Side-chain swaps in a nanobody against a Holdemania HEAT repeat protein

A surface built mostly from helices poses a mixed chemical problem. At this site on a HEAT repeat protein from Holdemania, alanines, proline and phenylalanine lie among charged and amide side chains, so a binder has to cover nonpolar surface without stranding polar groups away from water. The binder here was a 117-residue nanobody, numbered sequentially along its chain rather than by an antibody scheme. No affinities were measured, and every structure and outcome below is a prediction.

Target sequence: MNPIEAQIEELKNKDQKTAYQALKHLLAISETRAEVSYYFDKFVMLLQDPQSYVRTRGLLLIAANARWVKEKTCAAALPFCLELIQDPKPITRRQCIQALPSLRAAHPSLKPSILAALTGAQIQDVPETMQRLIAKDIQKTMQAIQTQSAEENRNESL

Starting nanobody: QLQLVESGGGLVQAGGSLRLSCTASGSTVAQGWFRQGPGKEREFVASIHVDTGSIYYVDSVKGRFTISRDNAKNTLYLQMNSLKSEDTAVYYCAASEVVSSIYIRHWGKGTRVTVSS

Here is the predicted structure of the unmutated complex.
Amino acid sequence: MNPIEAQIEELKNKDQKTAYQALKHLLAISETRAEVSYYFDKFVMLLQDPQSYVRTRGLLLIAANARWVKEKTCAAALPFCLELIQDPKPITRRQCIQALPSLRAAHPSLKPSILAALTGAQIQDVPETMQRLIAKDIQKTMQAIQTQSAEENRNESL
Amino acid sequence: QLQLVESGGGLVQAGGSLRLSCTASGSTVAQGWFRQGPGKEREFVASIHVDTGSIYYVDSVKGRFTISRDNAKNTLYLQMNSLKSEDTAVYYCAASEVVSSIYIRHWGKGTRVTVSS
């Protein structure tokens, strides 16, 4: 088993410190190299894990590796990512919403689905303090995506 | 409300086969199977994205299990071959729908699979 595969297996380790160190290592590799992205399907499976921390690790690795995979691959994963906007754990919702600009930046064609899901998000089922934080995250994320689009449109007009 | 009805569970000898079915009452964007073994947490088994046909399997079932859909019947299948005692679990159908841009996960009641040695 190569070192990347070994680190991926540790993402579900019951020892949270061990799993977090594996995540950090894989994220660091993903900044400059595509090899972690060869396991993109495993990250999609993590989005569906019963533990919120495992879902978050899958999400972060998808966001970090979206630029290394084809649009079709990322589009197929997108419904599982967007489900986390309604995750039972409010912190997981926030992590999902904050990660969406990276997905849109990697694949601009995902913009309509991402904006629709952010616009339709329901937040009344979490505590009021978390409602305010999630609403602010949605606003900031939509603004970031609009800024990305505006920059791209200006560059195309030149 | 989207309804999911599973069937096909049962008792089978190790090395045998079973086919699970799950019928959805409405449109879905993704469907899958999860399982919960004795004393374990529920785990992902396989899923399919409806529009793209992209399929995902947990490593322990690759080459043994096949997920498929009959679009006309709105029915998800899991063909389970070369069954092992560790495949003993309650198997749950899951589906994702989009309602007014909200992505919602639904669960079936589960069907029991017991693999005897």

Each round made one or two swaps in the parent sequence, meaning the best design up to that point. Swapped residues always belong to the binder.

Round 1 changed Ser47, which only grazed target Gln48 and Phe80, to Trp. With this swap, predicted binding appeared diminished. The variant could not be placed reliably on the target, perhaps because the indole ring needed more room than serine had occupied.

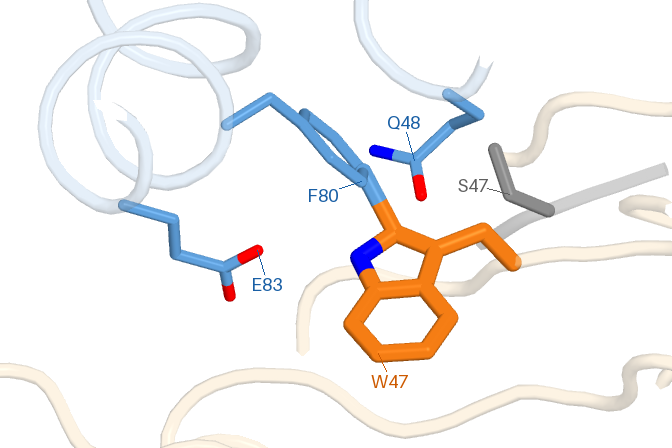
Ser47 to Trp near target Gln48, Phe80 and Glu83, with the old side chain gray, the new one orange and target residues blue. Dashes in these pictures mark polar contacts in a single prediction; the text follows the consensus of the predictions, so the two can differ.

Round 2 combined Ser100 to Ile with Ile102 to Leu. Ser100 had brushed target Gly120, while Ile102 lay against target Gln86, Gly120 and Gln122. The variant was predicted to be a weaker binder than the parent sequence. No dependable model of the complex emerged, and neither swap could be blamed alone.

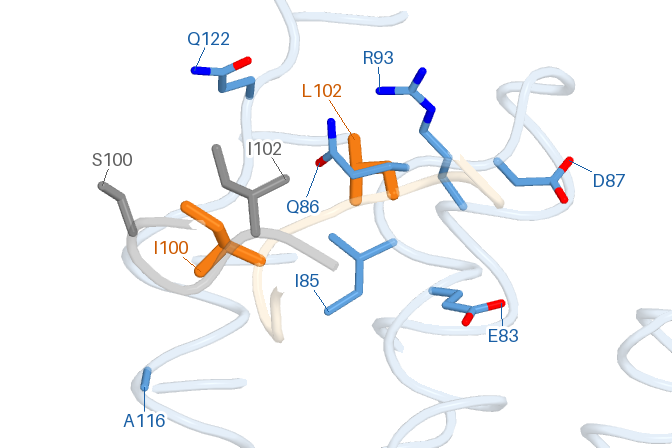
Ile102 to Leu and Ser100 to Ile, laid onto the earlier design's pose near target Gln86, Ala116 and Gln122.

Round 3 changed Ser96, which hydrogen-bonded to target Glu83, to Ile. The swap greatly improved predicted binding and was carried forward. Isoleucine gave up the hydrogen bond but rested against target Pro79, Phe80 and Glu83. Burying those two nonpolar rings was probably worth more than a bond that water could also supply.

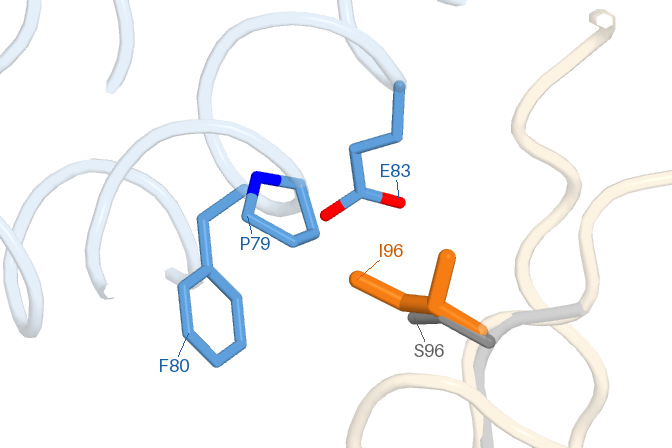
Ser96 to Ile with target Pro79, Phe80 and Glu83.

Round 4 paired Tyr56 to Met with Ser101 to Glu. Tyr56 had touched target Asp41 and Val44, and Ser101 target Ala116. With both swaps, modelled binding appeared sharply diminished. Met56 added target Phe80 and Glu101 added target Gly120, but binder Ile102 lost Gly120, and binder Glu41 came near target Asp49. Repulsion between those acids or loss of the aromatic ring may have contributed.

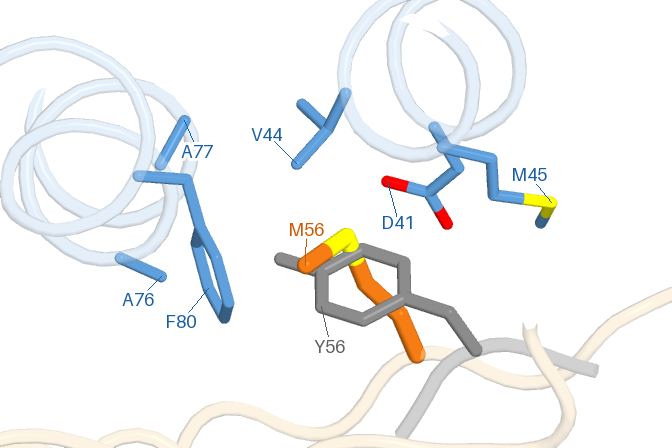
Tyr56 to Met with target Asp41, Val44 and Phe80.

Round 5 changed Thr52, which sat against target Ala76, to Asp. This variant was computed to be a far weaker binder than the parent sequence. Aspartate only skimmed target Lys72 and Ala76, suggesting that a carboxylate, which holds water tightly, made a poor cover for alanine's methyl group.

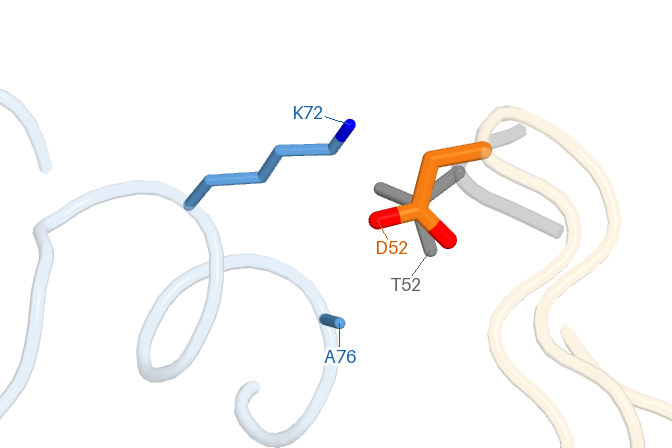
Thr52 to Asp with target Lys72 and Ala76.

Round 6 changed His49, in contact with target Ala76 and Pro79, to Met. The swap greatly reduced expected binding. Methionine kept both contacts and added target Phe80, so the contacts did not explain the loss. Holding a long, flexible chain still may have been costly.

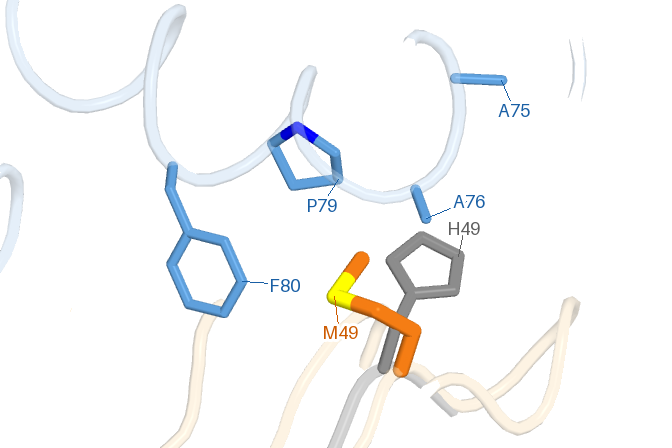
His49 to Met with target Ala76, Pro79 and Phe80.

Round 7 changed the same His49, still against target Ala76 and Pro79, to Val. In its presence, predicted binding appeared enhanced, and Val49 joined Ile96 in the parent sequence. Valine kept Ala76 and traded Pro79 for target Phe80. A compact, nonpolar side chain probably fitted this patch with little strain.

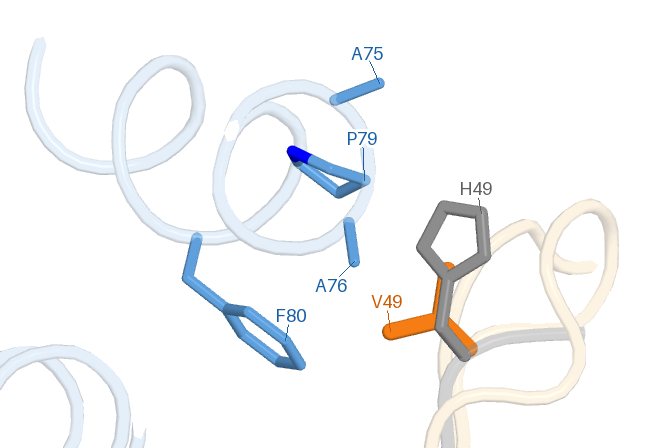
His49 to Val with target Ala76, Pro79 and Phe80.

Round 8 changed Ser101, which touched target Ala116, to His. The variant was about equal to the parent sequence in predicted binding, and serine stayed. Histidine also touched only Ala116, so its ring apparently found nothing more to grip.

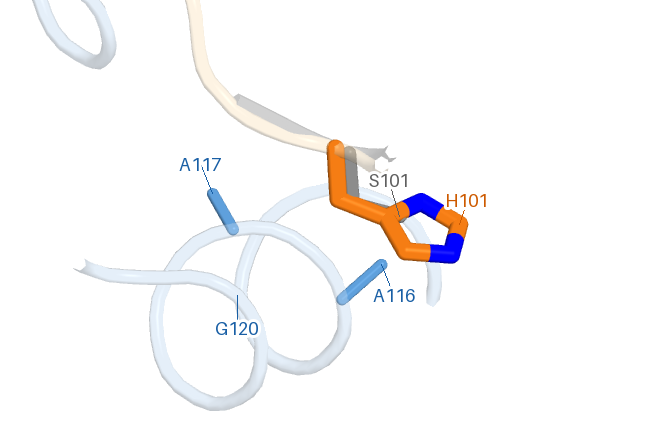
Ser101 to His with target Ala116, Ala117 and Gly120.

Round 9 changed Ser101, beside target Ala116, to Trp. This reduced computed binding by a wide margin. Tryptophan kept Ala116, but binder Val29 lost target Pro79, and binder Val49 and Thr52 both lost target Ala76. The indole may have shifted the whole nanobody on the site.

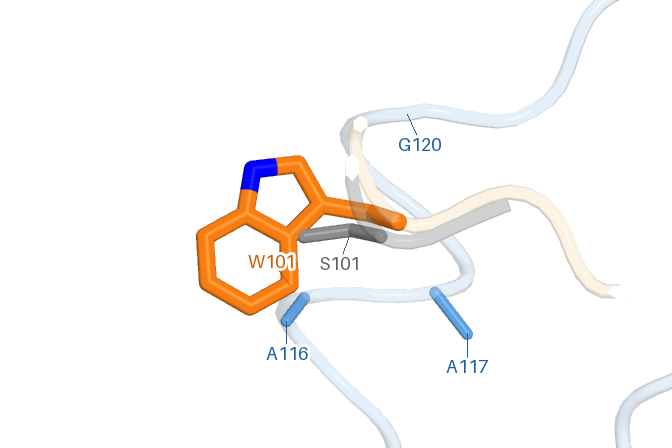
Ser101 to Trp with target Ala116, Ala117 and Gly120.

Round 10 changed Tyr103, nestled among target Pro79, Leu82, Glu83 and Ala117, to Phe. With this swap, predicted binding appeared greatly diminished. Phenylalanine retained only Leu82 and Ala117. The two side chains differ by a single hydroxyl, which may have suited the partly polar surroundings near Glu83.

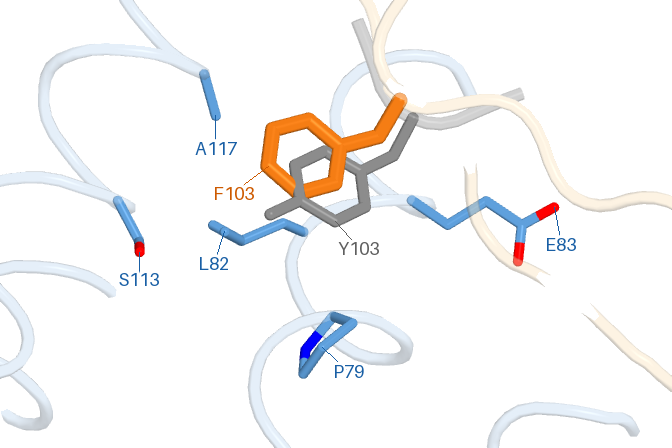
Tyr103 to Phe with target Pro79, Leu82, Glu83 and Ala117.

Round 11 combined Val49 to Tyr with Ile102 to Thr. Val49 had covered target Ala76 and Phe80, and Ile102 target Gln86, Gly120 and Gln122. The variant was modelled as a far weaker binder than the parent sequence. Tyr49 met target Ala75, Ala76 and Pro79 but left Phe80, and binder Thr52 lost Ala76. Thr102 kept Gln86 and hydrogen-bonded to the Gly120 backbone but lost Gln122. Disturbed packing at either position could have outweighed the new bond.

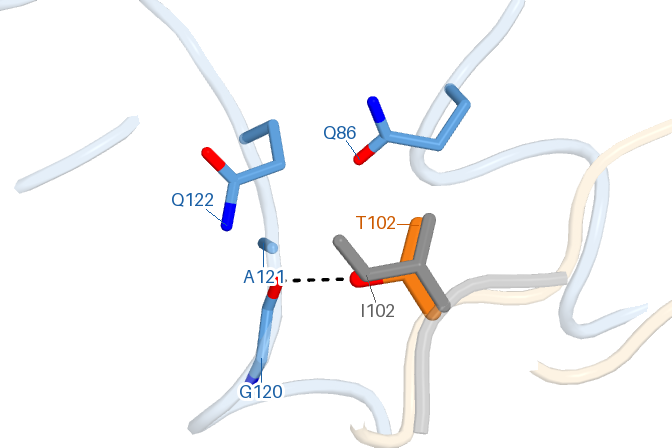
Ile102 to Thr with target Gln86, Gly120 and Gln122.

Round 12 changed Val49, against target Ala76 and Phe80, to Ile. The effect was to reduce predicted binding. Isoleucine held the same partners, but binder Thr52 lost Ala76, as though one extra carbon had nudged it aside.

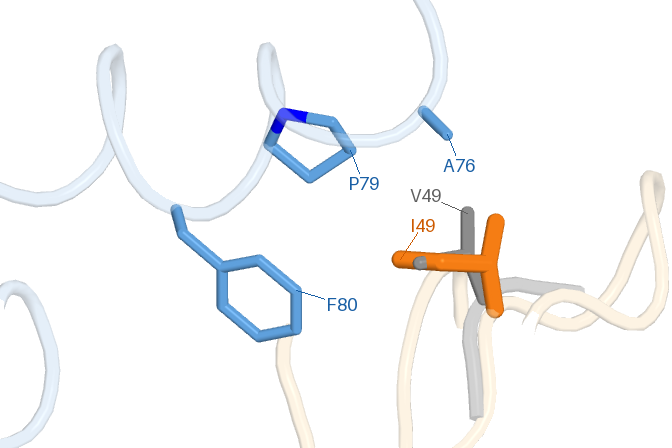
Val49 to Ile with target Ala76, Pro79 and Phe80.

Round 13 paired Tyr56 to Gly with Tyr103 to Arg. Tyr56 by then lay on target Asp41, Val44 and Met45, and Tyr103 on target Pro79, Leu82, Glu83 and Ala117. With both swaps, expected binding appeared severely diminished. No trustworthy bound arrangement was found, plausibly because two broad aromatic contacts had vanished together.

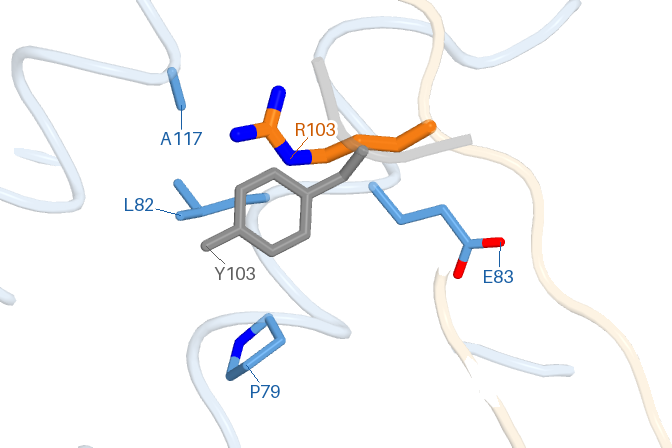
Tyr103 to Arg with target Pro79, Leu82, Glu83 and Ala117.

Round 14 changed Ser101, resting on target Ala116, to Thr. This variant was predicted to bind far more weakly than the parent sequence. Threonine kept Ala116 and hydrogen-bonded to its backbone, while binder Val29 lost target Pro79. Since the larger histidine had been tolerated, branching next to the backbone was a likelier cause than size alone.

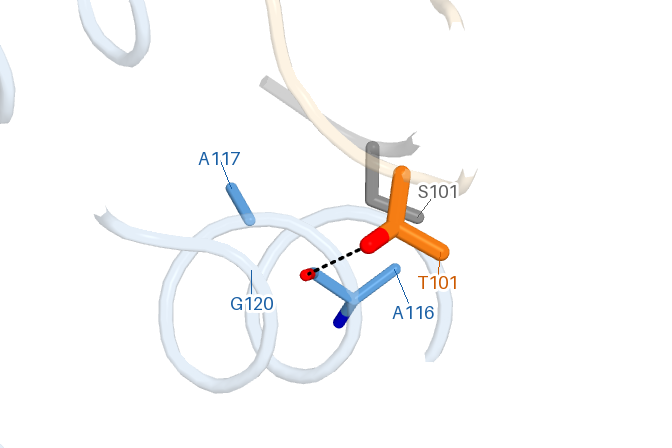
Ser101 to Thr with target Ala116, Ala117 and Gly120.

Round 15 changed Val49, which touched target Ala76 and Phe80, to Phe. The swap greatly reduced modelled binding. The nanobody's placement became uncertain, consistent with a position that suited valine better than any larger side chain tried.

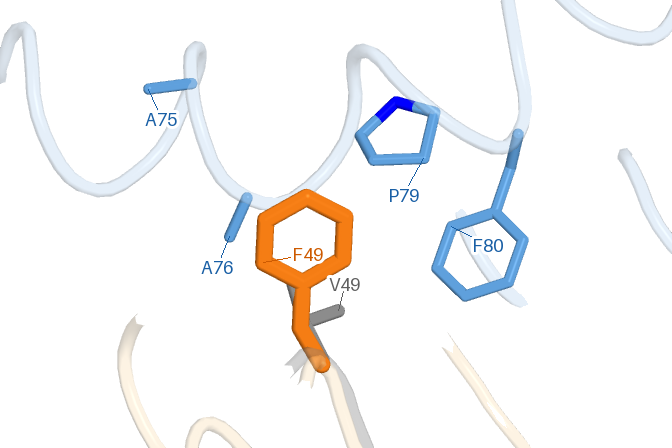
Val49 to Phe, laid onto the earlier design's pose near target Ala76, Pro79 and Phe80.

Round 16 combined Ser101 to Gly with Ile102 to Arg. Ser101 had contacted target Ala116, and Ile102 target Gln86, Gly120 and Gln122. In their presence, predicted binding appeared enhanced, and both were carried forward. Gly101 only grazed target Ala116 and Ala117, Arg102 kept isoleucine's partners, and the backbone of binder Thr52 gained a hydrogen bond to target Lys72. Glycine may have relaxed the loop, and arginine's polar tip may have suited the glutamines, but neither was tested alone.

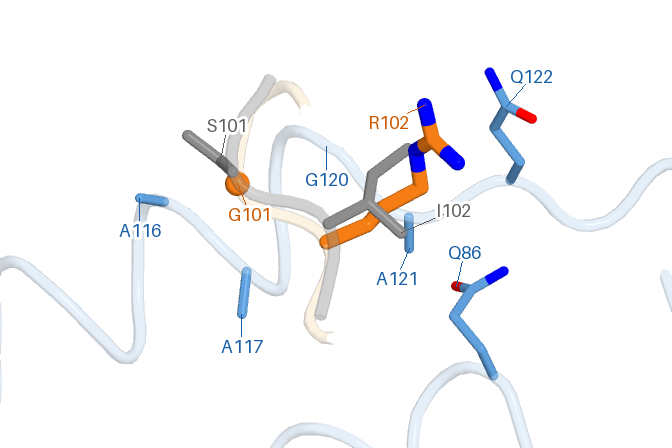
Ile102 to Arg and Ser101 to Gly with target Gln86, Ala116, Gly120 and Gln122.

Round 17 changed Tyr103 to Phe in this new parent sequence, where tyrosine still touched target Pro79, Leu82, Glu83 and Ala117. The variant was computed to be a far weaker binder. This time phenylalanine kept all those partners, although binder Thr52 lost its bond to target Lys72. The hydroxyl again seemed to matter, for reasons the local contacts did not reveal.

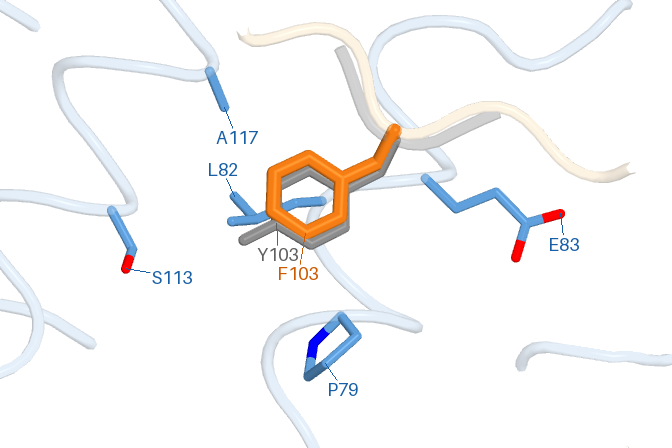
Tyr103 to Phe with target Pro79, Leu82, Glu83 and Ala117.

The best design overall was that of round 16, carrying His49 to Val, Ser96 to Ile, Ser101 to Gly and Ile102 to Arg. It ranked far above the start in predicted binding, and its interface was modelled with confidence.

Final nanobody: QLQLVESGGGLVQAGGSLRLSCTASGSTVAQGWFRQGPGKEREFVASIVVDTGSIYYVDSVKGRFTISRDNAKNTLYLQMNSLKSEDTAVYYCAAIEVVSGRYIRHWGKGTRVTVSS

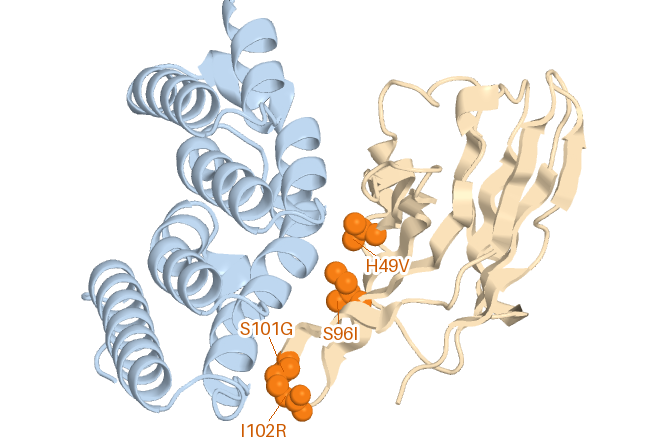
The whole final complex, with the target pale blue, the binder pale orange and side chains that differ from the start as orange spheres.

The predictions favor a binder that covers target Ala76, Pro79 and Phe80 with closely fitted nonpolar side chains, namely isoleucine at binder position 96 and the smaller valine at 49. They also favor threonine at 52 against target Ala76, tyrosine with its hydroxyl at 103, and the pairing of glycine at 101 with arginine at 102. Around this core, the modelled interface kept binder Tyr56 on target Asp41, Val44 and Met45, binder Phe34 and Phe44 on target Gln48, and salt bridges from binder Asp59 to target Lys42 and from binder Arg105 to target Glu83, though none of these was tested singly.

On the binder, the predictions disfavor tryptophan at 47, side chains larger than valine at 49, aspartate at 52, threonine or tryptophan at 101, and phenylalanine at 103. An added contact or hydrogen bond was a poor guide by itself, and they tend to favor swaps that fit locally while leaving the rest of the interface seated.